Antibody Fv variants against a halobacterial cupin protein

The target is a cupin domain-containing protein from Halobacteria: MAEDFAVVDLEDIDQESFPESGLLHRKLTHALGCTELRVNSITLEPGQATAPHAHERQEEVYVALDGGHVQIGESIHDVAPGGVVRIGPDPTRSIRNESTDTLQTWLLFGAPPVGTIEDFGEYTMPDG

The starting Fv, with heavy (HC) and light (LC) chains each numbered sequentially: VH: EVQLVESGGGLVQPGGSLRLSCAASGFTFSDALMNWVRQAPGKGLEWVGQIRNKAYDYTTHYAESVKGRFTISRDDSKNSLYLQMNSLKTEDTAVYYCARLQEENDELYLYWGQGTTVTVSS VL: DIVMTQTPLSLSVTPGQPASISCKSSQSVVMGYFYTGMNWVLQKPGQSPQRLIYEIIKRESGVPDRFSGSGSGTDFTLKISRVEAEDVGVYYCMQIKFGLTFGQGTKLEIK

Predicted complex (target, then binder):
């Protein structure tokens, strides 16, 4: 039975650790059946951060479920729990857990749904 | 099922030209980034170049060893990838493969053709 | 271009013994939030290349669990816990972030 919606709880989606960084994440795009969006969650342990990066085409919206910090370009922004951040493709961004003892979970949304292997050059890092 | 079938290989003299084709089926070719890879006899695998899809203006990238001599093109209406090889050298002798990467269900798949042989010799 | 450097280029292994192959990339192969372009490919004698490992650690369907990948940053390793006669061939590390570039290959032979 095909329906044009999906409802998921994060705890029902496999949490993976990225071998490069150890970052805990869930890939939600396929689980939700998205065609026009890419959706992930990231859970940062104290002191963790995402690699600084930018995009060629993808606009992003981040939701700081537990609050946190985001570096955009050279400035760092404190984001309250439930805070929402929109970032165009060009600025370098990195979310951070600057706490000493709490987990911080973020939802990450991107459109168009690019930034995988099939989109060579979309996801860029400053040193590479 | 994904299929990639290379053709157009043969014997050619140094300085000559040859055009390879890759016929694709079993996937949406127009969305794919397509690659050429080669393997000289008794040697390792060597990337030749890549062509992006329409969303990225069909931009191309080449290994230094072939830049200026080889041109990659595609015809999305015919599900076909091409490699135009000019000013051929004996070191271009190899089996040439077309290859594509596909993301499906959050997994990455790699597909290769069986290859076509190019021999460049006097 | 990303240069992939493999060591060793040749291994001769007694059946049942482990083998380990190292690969270094000239730059990061991270290509998405949680995608990395690090792969291992095996070319058995007389055959086309076939992928064994993708995303550093993930085995292709049908690949025995005696094959494992590891690494991070620019340093990666393929391990075979117990080498079997069917494992002979040339192993390549391969990056897919910028094109499909390969290490020099490691020829695995049985002693």
């Amino acid at each position: 039975m095909a329906e044009d919606f999906a409802v998921v709880d994060l705890e029902d989606i496999d949490q993976e650790s990225f071998p490069e960084s150890g970052l805990l994440h869930r890939k939600l795009t396929h689980a939700l059946g998205c065609t026009e969006l890419r959706v992930n969650s990231i859970t940062l342990e104290p002191g963790q951060a995402t690699a600084p990066h930018a995009h060629e085409r993808q606009e992003e919206v981040y939701v700081a479920l537990d609050g946190g910090h985001v570096q955009i370009g050279e400035s760092i922004h404190d984001v309250a729990p439930g805070g929402v951040v929109r970032i165009g493709p060009d600025p370098t961004r990195s979310i951070r857990n600057e706490s000493t003892d709490t987990l911080q979970t973020w939802l990450l949304f991107g459109a168009p749904p690019v930034g995988t292997i099939e989109d060579f050059g979309e996801y860029t890092m400053p040193d590479g | 099922e994904v299929q990639l079938v290379e053709s157009g290989g043969g014997l050619v003299q140094p300085g000559g030209s040859l055009r390879l084709s890759c016929a694709a089926s079993g996937f949406t070719f127009s969305d794919a980034l397509m690659n050429w890879v080669r393997q000289a006899p008794g040697k390792g695998l060597e990337w030749v170049g890549q062509i992006r899809n329409k969303a990225y203006d069909y931009t191309t990238h080449y290994a230094e060893s072939v830049k200026g001599r080889f041109t990659i093109s595609r015809d999305d209406s015919k599900n076909s990838l091409y490699l135009q090889m000019n000013s051929l050298k004996t070191e271009d002798t190899a089996v040439y493969y077309c290859a594509r990467l596909q993301e499906e269900n959050d997994e990455l798949y790699l597909y290769w053709g069986q290859g076509t042989t190019v021999t460049v010799s006097s | 271009d990303i240069v992939m450097t493999q060591t060793p280029l040749s291994l001769s292994v007694t059946p049942g013994q482990p083998a380990s192959i190292s690969c270094k990339s000239s730059q990061s192969v991270v290509m998405g939030y949680f995608y990395t372009g690090m792969n291992w490919v095996l070319q058995k004698p007389g055959q086309s290349p076939q992928r064994l490992i993708y995303e550093i650690i993930k085995r292709e369907s049908g690949v025995p669990d005696r094959f494992s990948g590891s690494g991070s940053g620019t340093d990666f390793t393929l391990k075979i816990s117990r080498v079997e006669a069917e494992d002979v061939g040339v192993y390549y590390c391969m990056q897919i972030k910028f094109g499909l570039t390969f290490g020099q290959g490691t020829k695995l032979e049985i002693k």

Nothing is measured in the lab: the structures are computed, and each effect is judged by how a prediction model rates the interface.

The first candidate combines HC Leu33 to Lys in CDR-H1 with LC Phe34 to Thr in CDR-L1, and ranks far lower than the start. The leucine lies against target Glu118 and Phe120, the phenylalanine against target Phe18, His25, Asn40 and Ile42. The variant cannot be placed reliably, but both substitutions plausibly sacrifice hydrophobic packing.

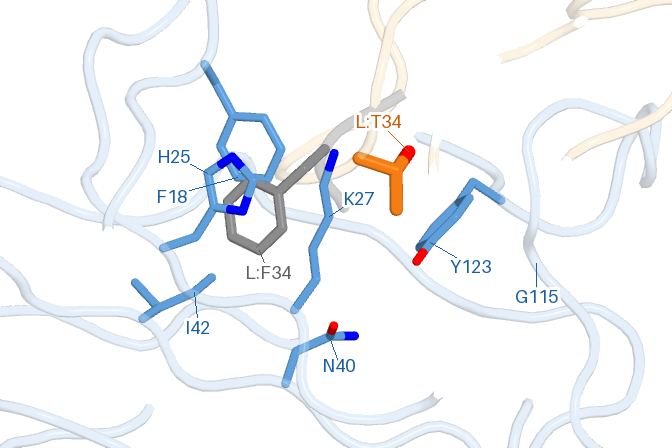
LC Phe34 (gray) to Thr (orange), with target residues in blue, including Phe18, His25, Asn40 and Ile42. Dashes in these pictures mark polar contacts in a single prediction; the text goes by what most predictions agree on, which may be fewer bonds.

LC Phe34 to Trp, with LC Ile56 to Tyr in CDR-L2, is predicted to be very damaging. The original isoleucine only grazes target Pro19. Either larger ring might crowd the interface, though there is no dependable pose to check.

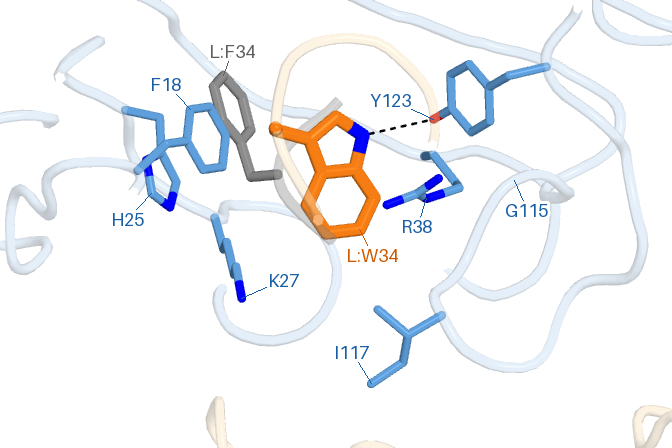
LC Phe34 to Trp, with target Phe18, His25, Lys27 and Tyr123.

With LC Val30 to Lys and LC Met31 to Trp in CDR-L1, the modelled interaction gets weaker. The valine contacts target Phe18, Glu20, Tyr123 and Met125, and the methionine meets target Ile117. The new arrangement is uncertain; charge and bulk may suit this largely nonpolar surface poorly.

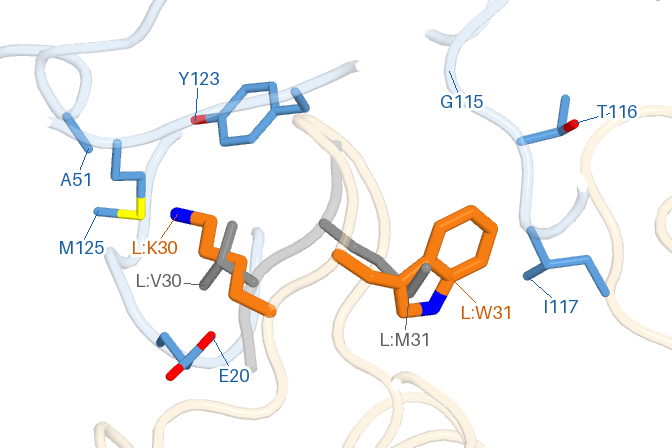
LC Met31 to Trp and Val30 to Lys, with target Glu20, Ile117, Tyr123 and Met125.

HC Tyr56 to Trp in CDR-H2, paired with LC Ile57 to Leu in CDR-L2, is expected to reduce affinity. The tyrosine rests on target Glu56, Arg57 and Asp119 and hydrogen-bonds to Glu122, while the isoleucine touches target Pro19. Both substitutions are conservative, and without a trustworthy pose the decline is unexplained.

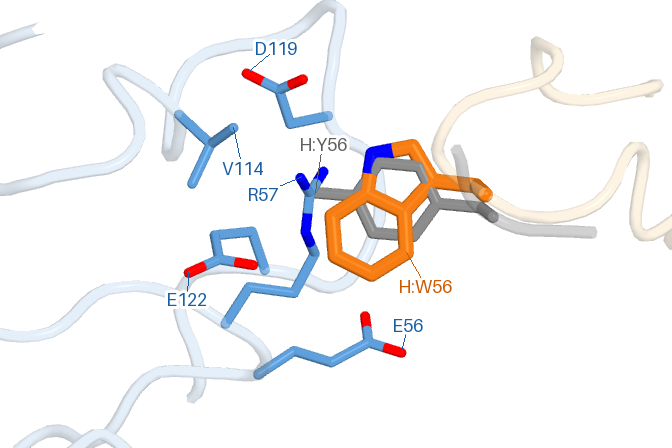
HC Tyr56 to Trp, laid onto the earlier design's pose, with target Glu56, Arg57, Asp119 and Glu122.

HC Leu108 to Ile in CDR-H3 and LC Thr36 to Ser in CDR-L1 together rank higher, and this becomes the working design. They keep their respective partners, target Ile117 and Phe18. Nearby, HC Leu33 gains target Ile117, and HC Arg52 moves its hydrogen bond from the backbone of target Phe120 to that of Glu118, though other hydrogen bonds disappear. The target loop may be better seated, but neither substitution can be credited alone.

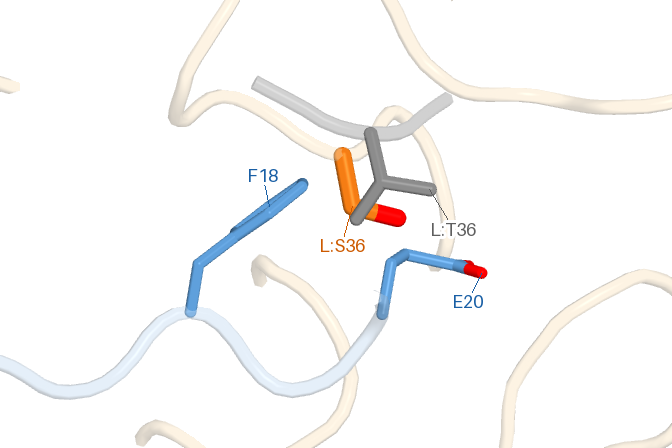
LC Thr36 to Ser, with target Phe18 and Glu20.

A candidate carrying HC Asp106 to Lys in CDR-H3 and LC Val30 to Ile is predicted to bind much more weakly. Lysine still touches target Lys27 and His30, but loses the aspartate's hydrogen bond to the His30 backbone. HC Asn105 also leaves that histidine, and the salt bridge from LC Glu55 to target Lys27 breaks. Positive charge beside Lys27 may outweigh the isoleucine's added contacts with target Tyr123 and Met125.

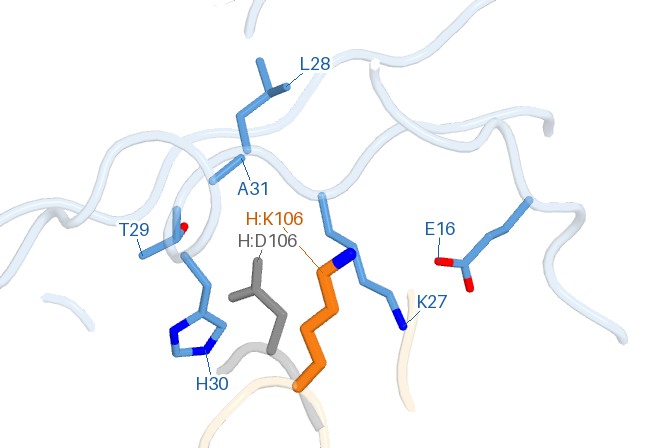
HC Asp106 to Lys, with target Lys27, Leu28, Thr29 and His30.

LC Val30 to Tyr alone ranks far lower. Tyrosine keeps the contacts with target Phe18 and Glu20 and adds a hydrogen bond to the latter, while LC Ile56 loses touch with that glutamate. These contacts hardly explain so large a drop; perhaps the ring is too bulky.

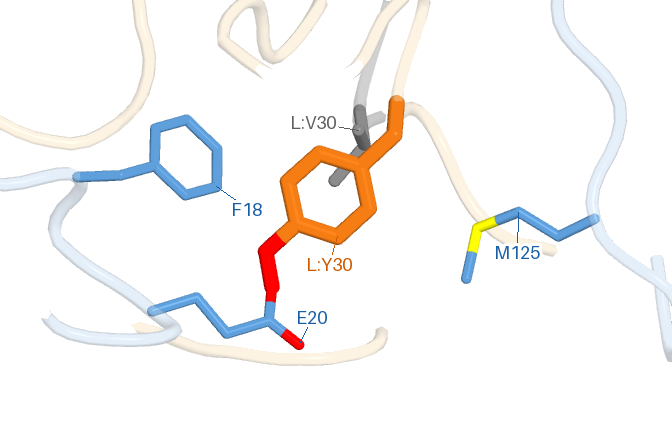
LC Val30 to Tyr, with target Phe18, Glu20 and Met125.

Combining HC Asp106 to Ser with LC Phe98 to Tyr in CDR-L3 is predicted to be damaging. Serine retains target Lys27 but gives up both packing and hydrogen bonding at His30. Tyrosine merely brushes target Gly121, where phenylalanine sits against Phe120. Either loss could matter.

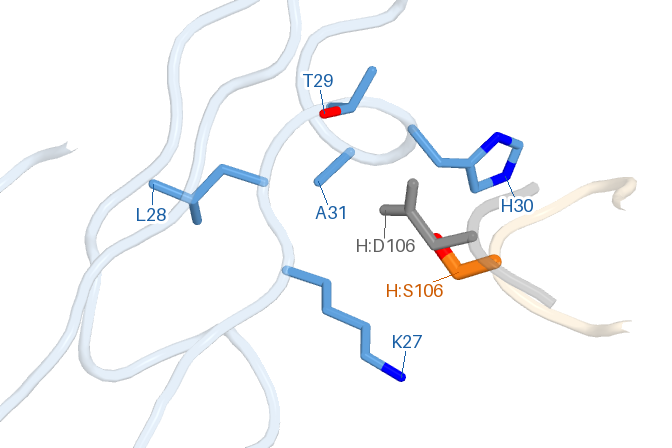
HC Asp106 to Ser, with target Lys27 and His30.

When HC Asp106 to Tyr accompanies LC Ile56 to Tyr, the modelled interaction gets much weaker. Large rings replace the aspartate that holds target His30 and the isoleucine now lying against target Pro19 and Glu20. Crowding is plausible, but the model settles on no reliable complex.

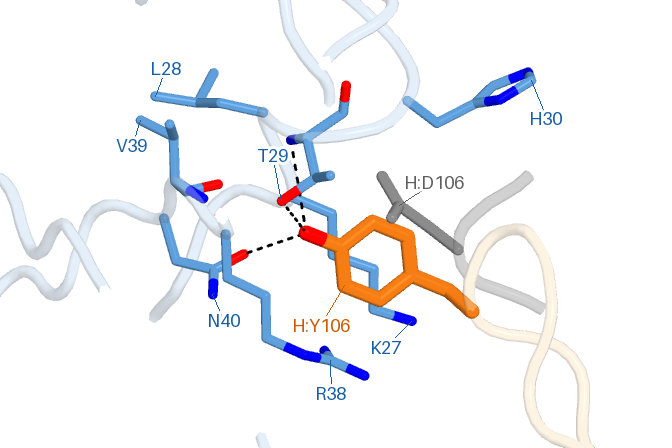
HC Asp106 to Tyr, with target Lys27, His30, Arg38 and Asn40.

HC Glu103 to Arg and HC Asn105 to Thr, both in CDR-H3, are expected to reduce affinity sharply. Arginine forfeits the glutamate's salt bridge to target Arg38 and hydrogen bond to Thr116. Threonine touches target His30 without the asparagine's hydrogen bond. A new backbone hydrogen bond to target Glu118, and relief of the like-charge pairing there, apparently cannot compensate.

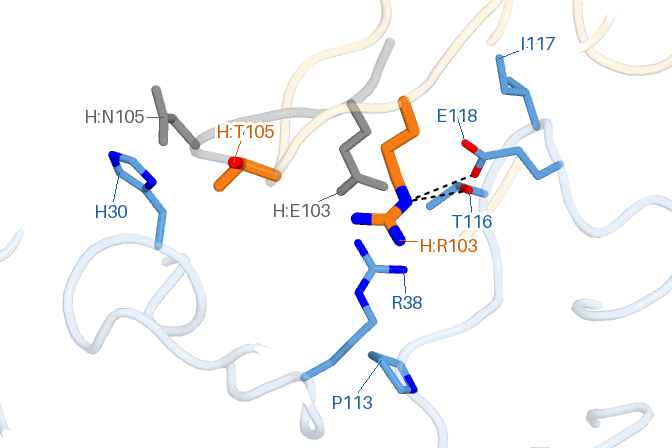
HC Glu103 to Arg and Asn105 to Thr, with target His30, Arg38, Thr116 and Glu118.

The candidate with HC Tyr56 to Asn and HC Asp106 to Leu ranks far lower. Asparagine only skims the target, whereas tyrosine leans on its Glu118 and Asp119. Leucine contacts target Lys27 and Asn40 but leaves His30, and LC Tyr35 loses target Lys27 and Thr116. Several parts of the interface seem to loosen together.

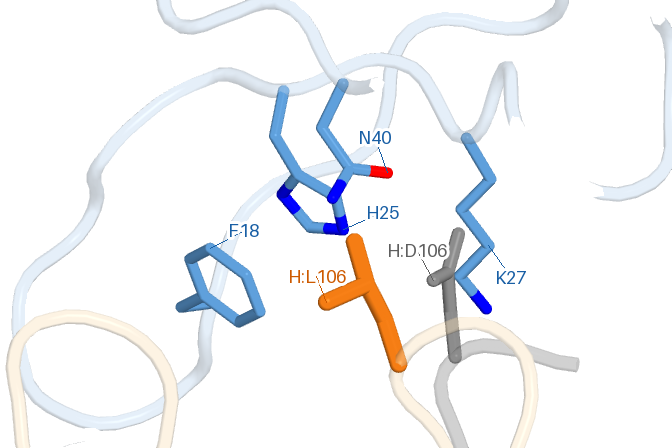
HC Asp106 to Leu, with the old binder laid onto the new pose and target Phe18, His25, Lys27 and Asn40 drawn.

On its own, LC Met31 to Pro is predicted to be highly damaging. No credible pose emerges, but proline may both remove the methionine's contact with target Ile117 and distort the CDR-L1 backbone.

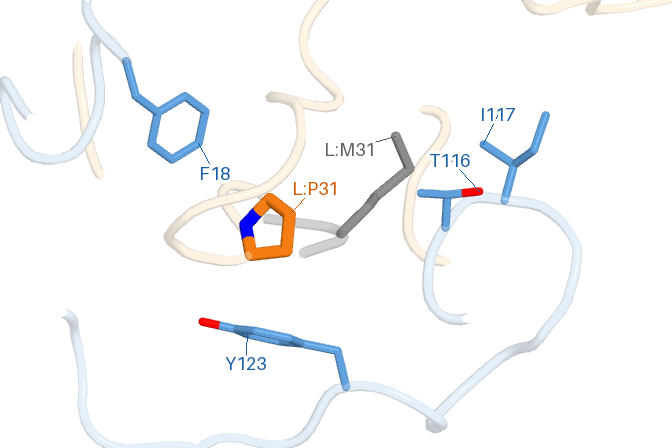
LC Met31 to Pro, laid onto the earlier design's pose, with target Phe18, Thr116, Ile117 and Tyr123.

LC Phe34 to Ser plus LC Tyr35 to Pro gives a candidate predicted to bind far more weakly. The phenylalanine covers target His25, Asn40 and Ile42, and the tyrosine reaches target Lys27 and Thr116. The new geometry is unresolved, but removing both rings probably strips much of this loop's packing surface.

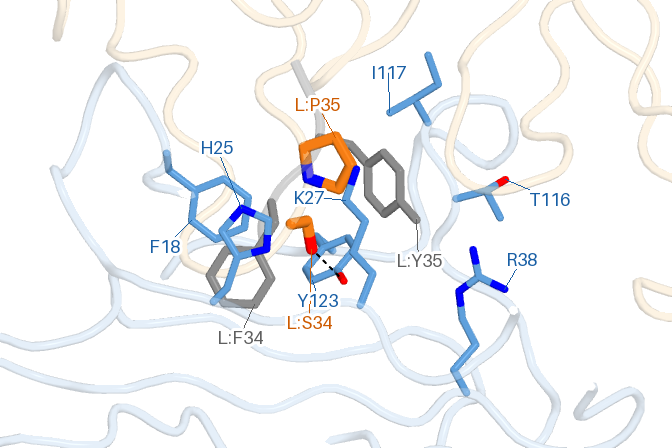
LC Phe34 to Ser and Tyr35 to Pro, with target Phe18, His25, Lys27 and Thr116.

LC Tyr33 to Pro, in the same loop, is expected to enhance affinity and joins the working design. Tyrosine contacts target Thr50, His53, Leu108 and Tyr123, with hydrogen bonds to His53 and Tyr62; proline keeps only Tyr123. The contacts do not explain the gain. Proline might stabilize a useful loop shape here, or spare the cost of burying polar groups.

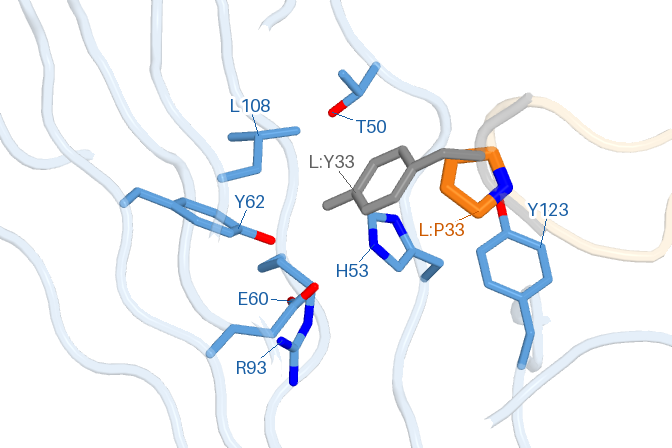
LC Tyr33 to Pro, with target Thr50, His53, Tyr62, Leu108 and Tyr123.

In CDR-L3, LC Ile96 to Trp ranks lower. Tryptophan makes fuller contact with target Ile117, but HC Leu33 loses that residue, HC Tyr56 loses target Glu118, and LC Glu55 loses its salt bridge. The larger side chain seems to gain at the expense of the rest of the interface.

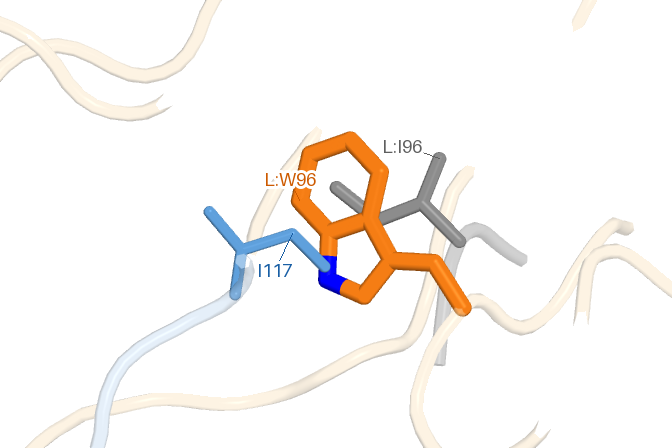
LC Ile96 to Trp, with target Ile117.

With HC Arg52 to Trp in CDR-H2 and LC Glu55 to Phe in CDR-L2, the modelled interaction weakens. Arginine's contact with target Phe120 gives way to a glancing one with Glu118, and phenylalanine trades the salt bridge to target Lys27 for contact with Pro19. The pose shifts, and HC Asn105 and Asp106 lose their hydrogen bonds to target His30. A new salt bridge from HC Asp106 to target Arg38 appears insufficient in exchange.

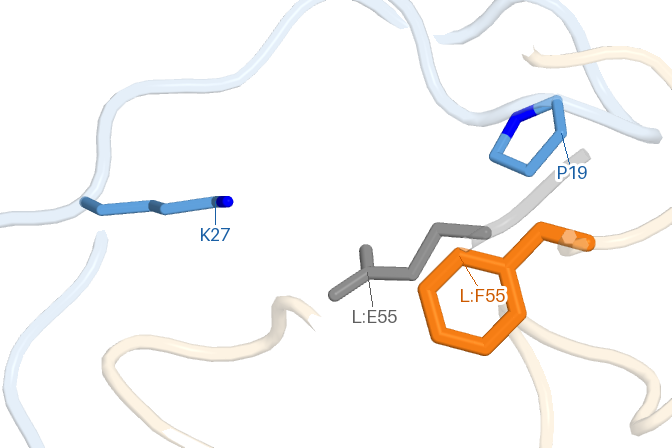
LC Glu55 to Phe, with target Pro19 and Lys27.

HC Asn53 to Ser in CDR-H2, together with LC Met31 to Ile, is predicted to be advantageous, and both are kept. Serine makes backbone and side-chain hydrogen bonds to target Glu118, which asparagine scarcely reaches. Isoleucine holds target Ile117 and adds Thr116, which LC Tyr35 releases, while LC Phe34 regains target Phe18. Either substitution, or both, may improve the fit to the target loop.

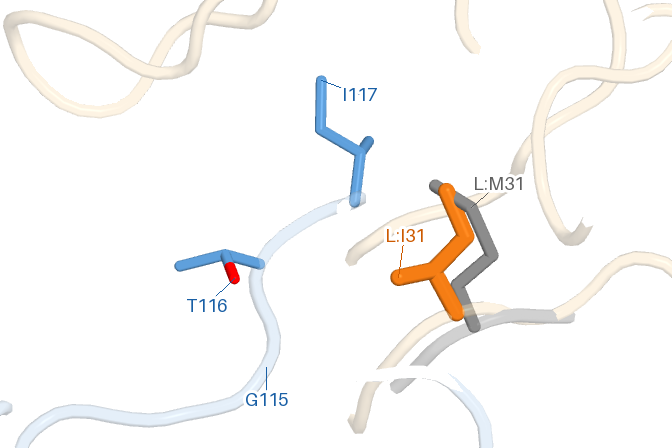
LC Met31 to Ile, with target Gly115, Thr116 and Ile117.

That candidate is the best overall and ranks far higher than the start. It carries HC Asn53 to Ser and Leu108 to Ile, with LC Met31 to Ile, Tyr33 to Pro and Thr36 to Ser: VH: EVQLVESGGGLVQPGGSLRLSCAASGFTFSDALMNWVRQAPGKGLEWVGQIRSKAYDYTTHYAESVKGRFTISRDDSKNSLYLQMNSLKTEDTAVYYCARLQEENDEIYLYWGQGTTVTVSS VL: DIVMTQTPLSLSVTPGQPASISCKSSQSVVIGPFYSGMNWVLQKPGQSPQRLIYEIIKRESGVPDRFSGSGSGTDFTLKISRVEAEDVGVYYCMQIKFGLTFGQGTKLEIK

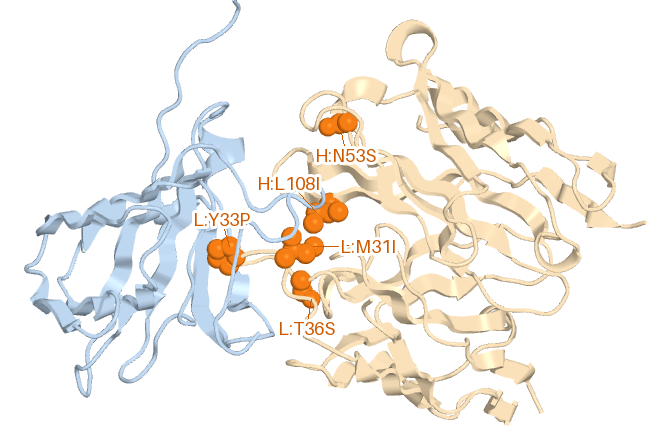
The final complex, with the target pale blue, the binder pale orange and side chains that differ from the start as orange spheres.

The predictions favor a binder that surrounds the target loop from Thr116 to Phe120. Medium aliphatic side chains at HC 33 and 108 and LC 31 and 96 enclose target Ile117. HC Arg52, Ser53 and Tyr56 supply hydrogen bonds to target Glu118 and Asp119, and LC Phe98 meets target Phe120. Elsewhere they favor phenylalanine at LC 34 against target Phe18, His25, Asn40 and Ile42, a compact valine at LC 30, and proline at LC 33.

The favored polar anchors are HC Glu103 with target Arg38, LC Glu55 with target Lys27, and HC Asn105 and Asp106 with target His30. The predictions argue against replacing these, against large rings at LC 30 or 96, and against proline at LC 31. Only LC 30, 31, 33 and 96 are tested by single substitutions, so the other preferences are less certain.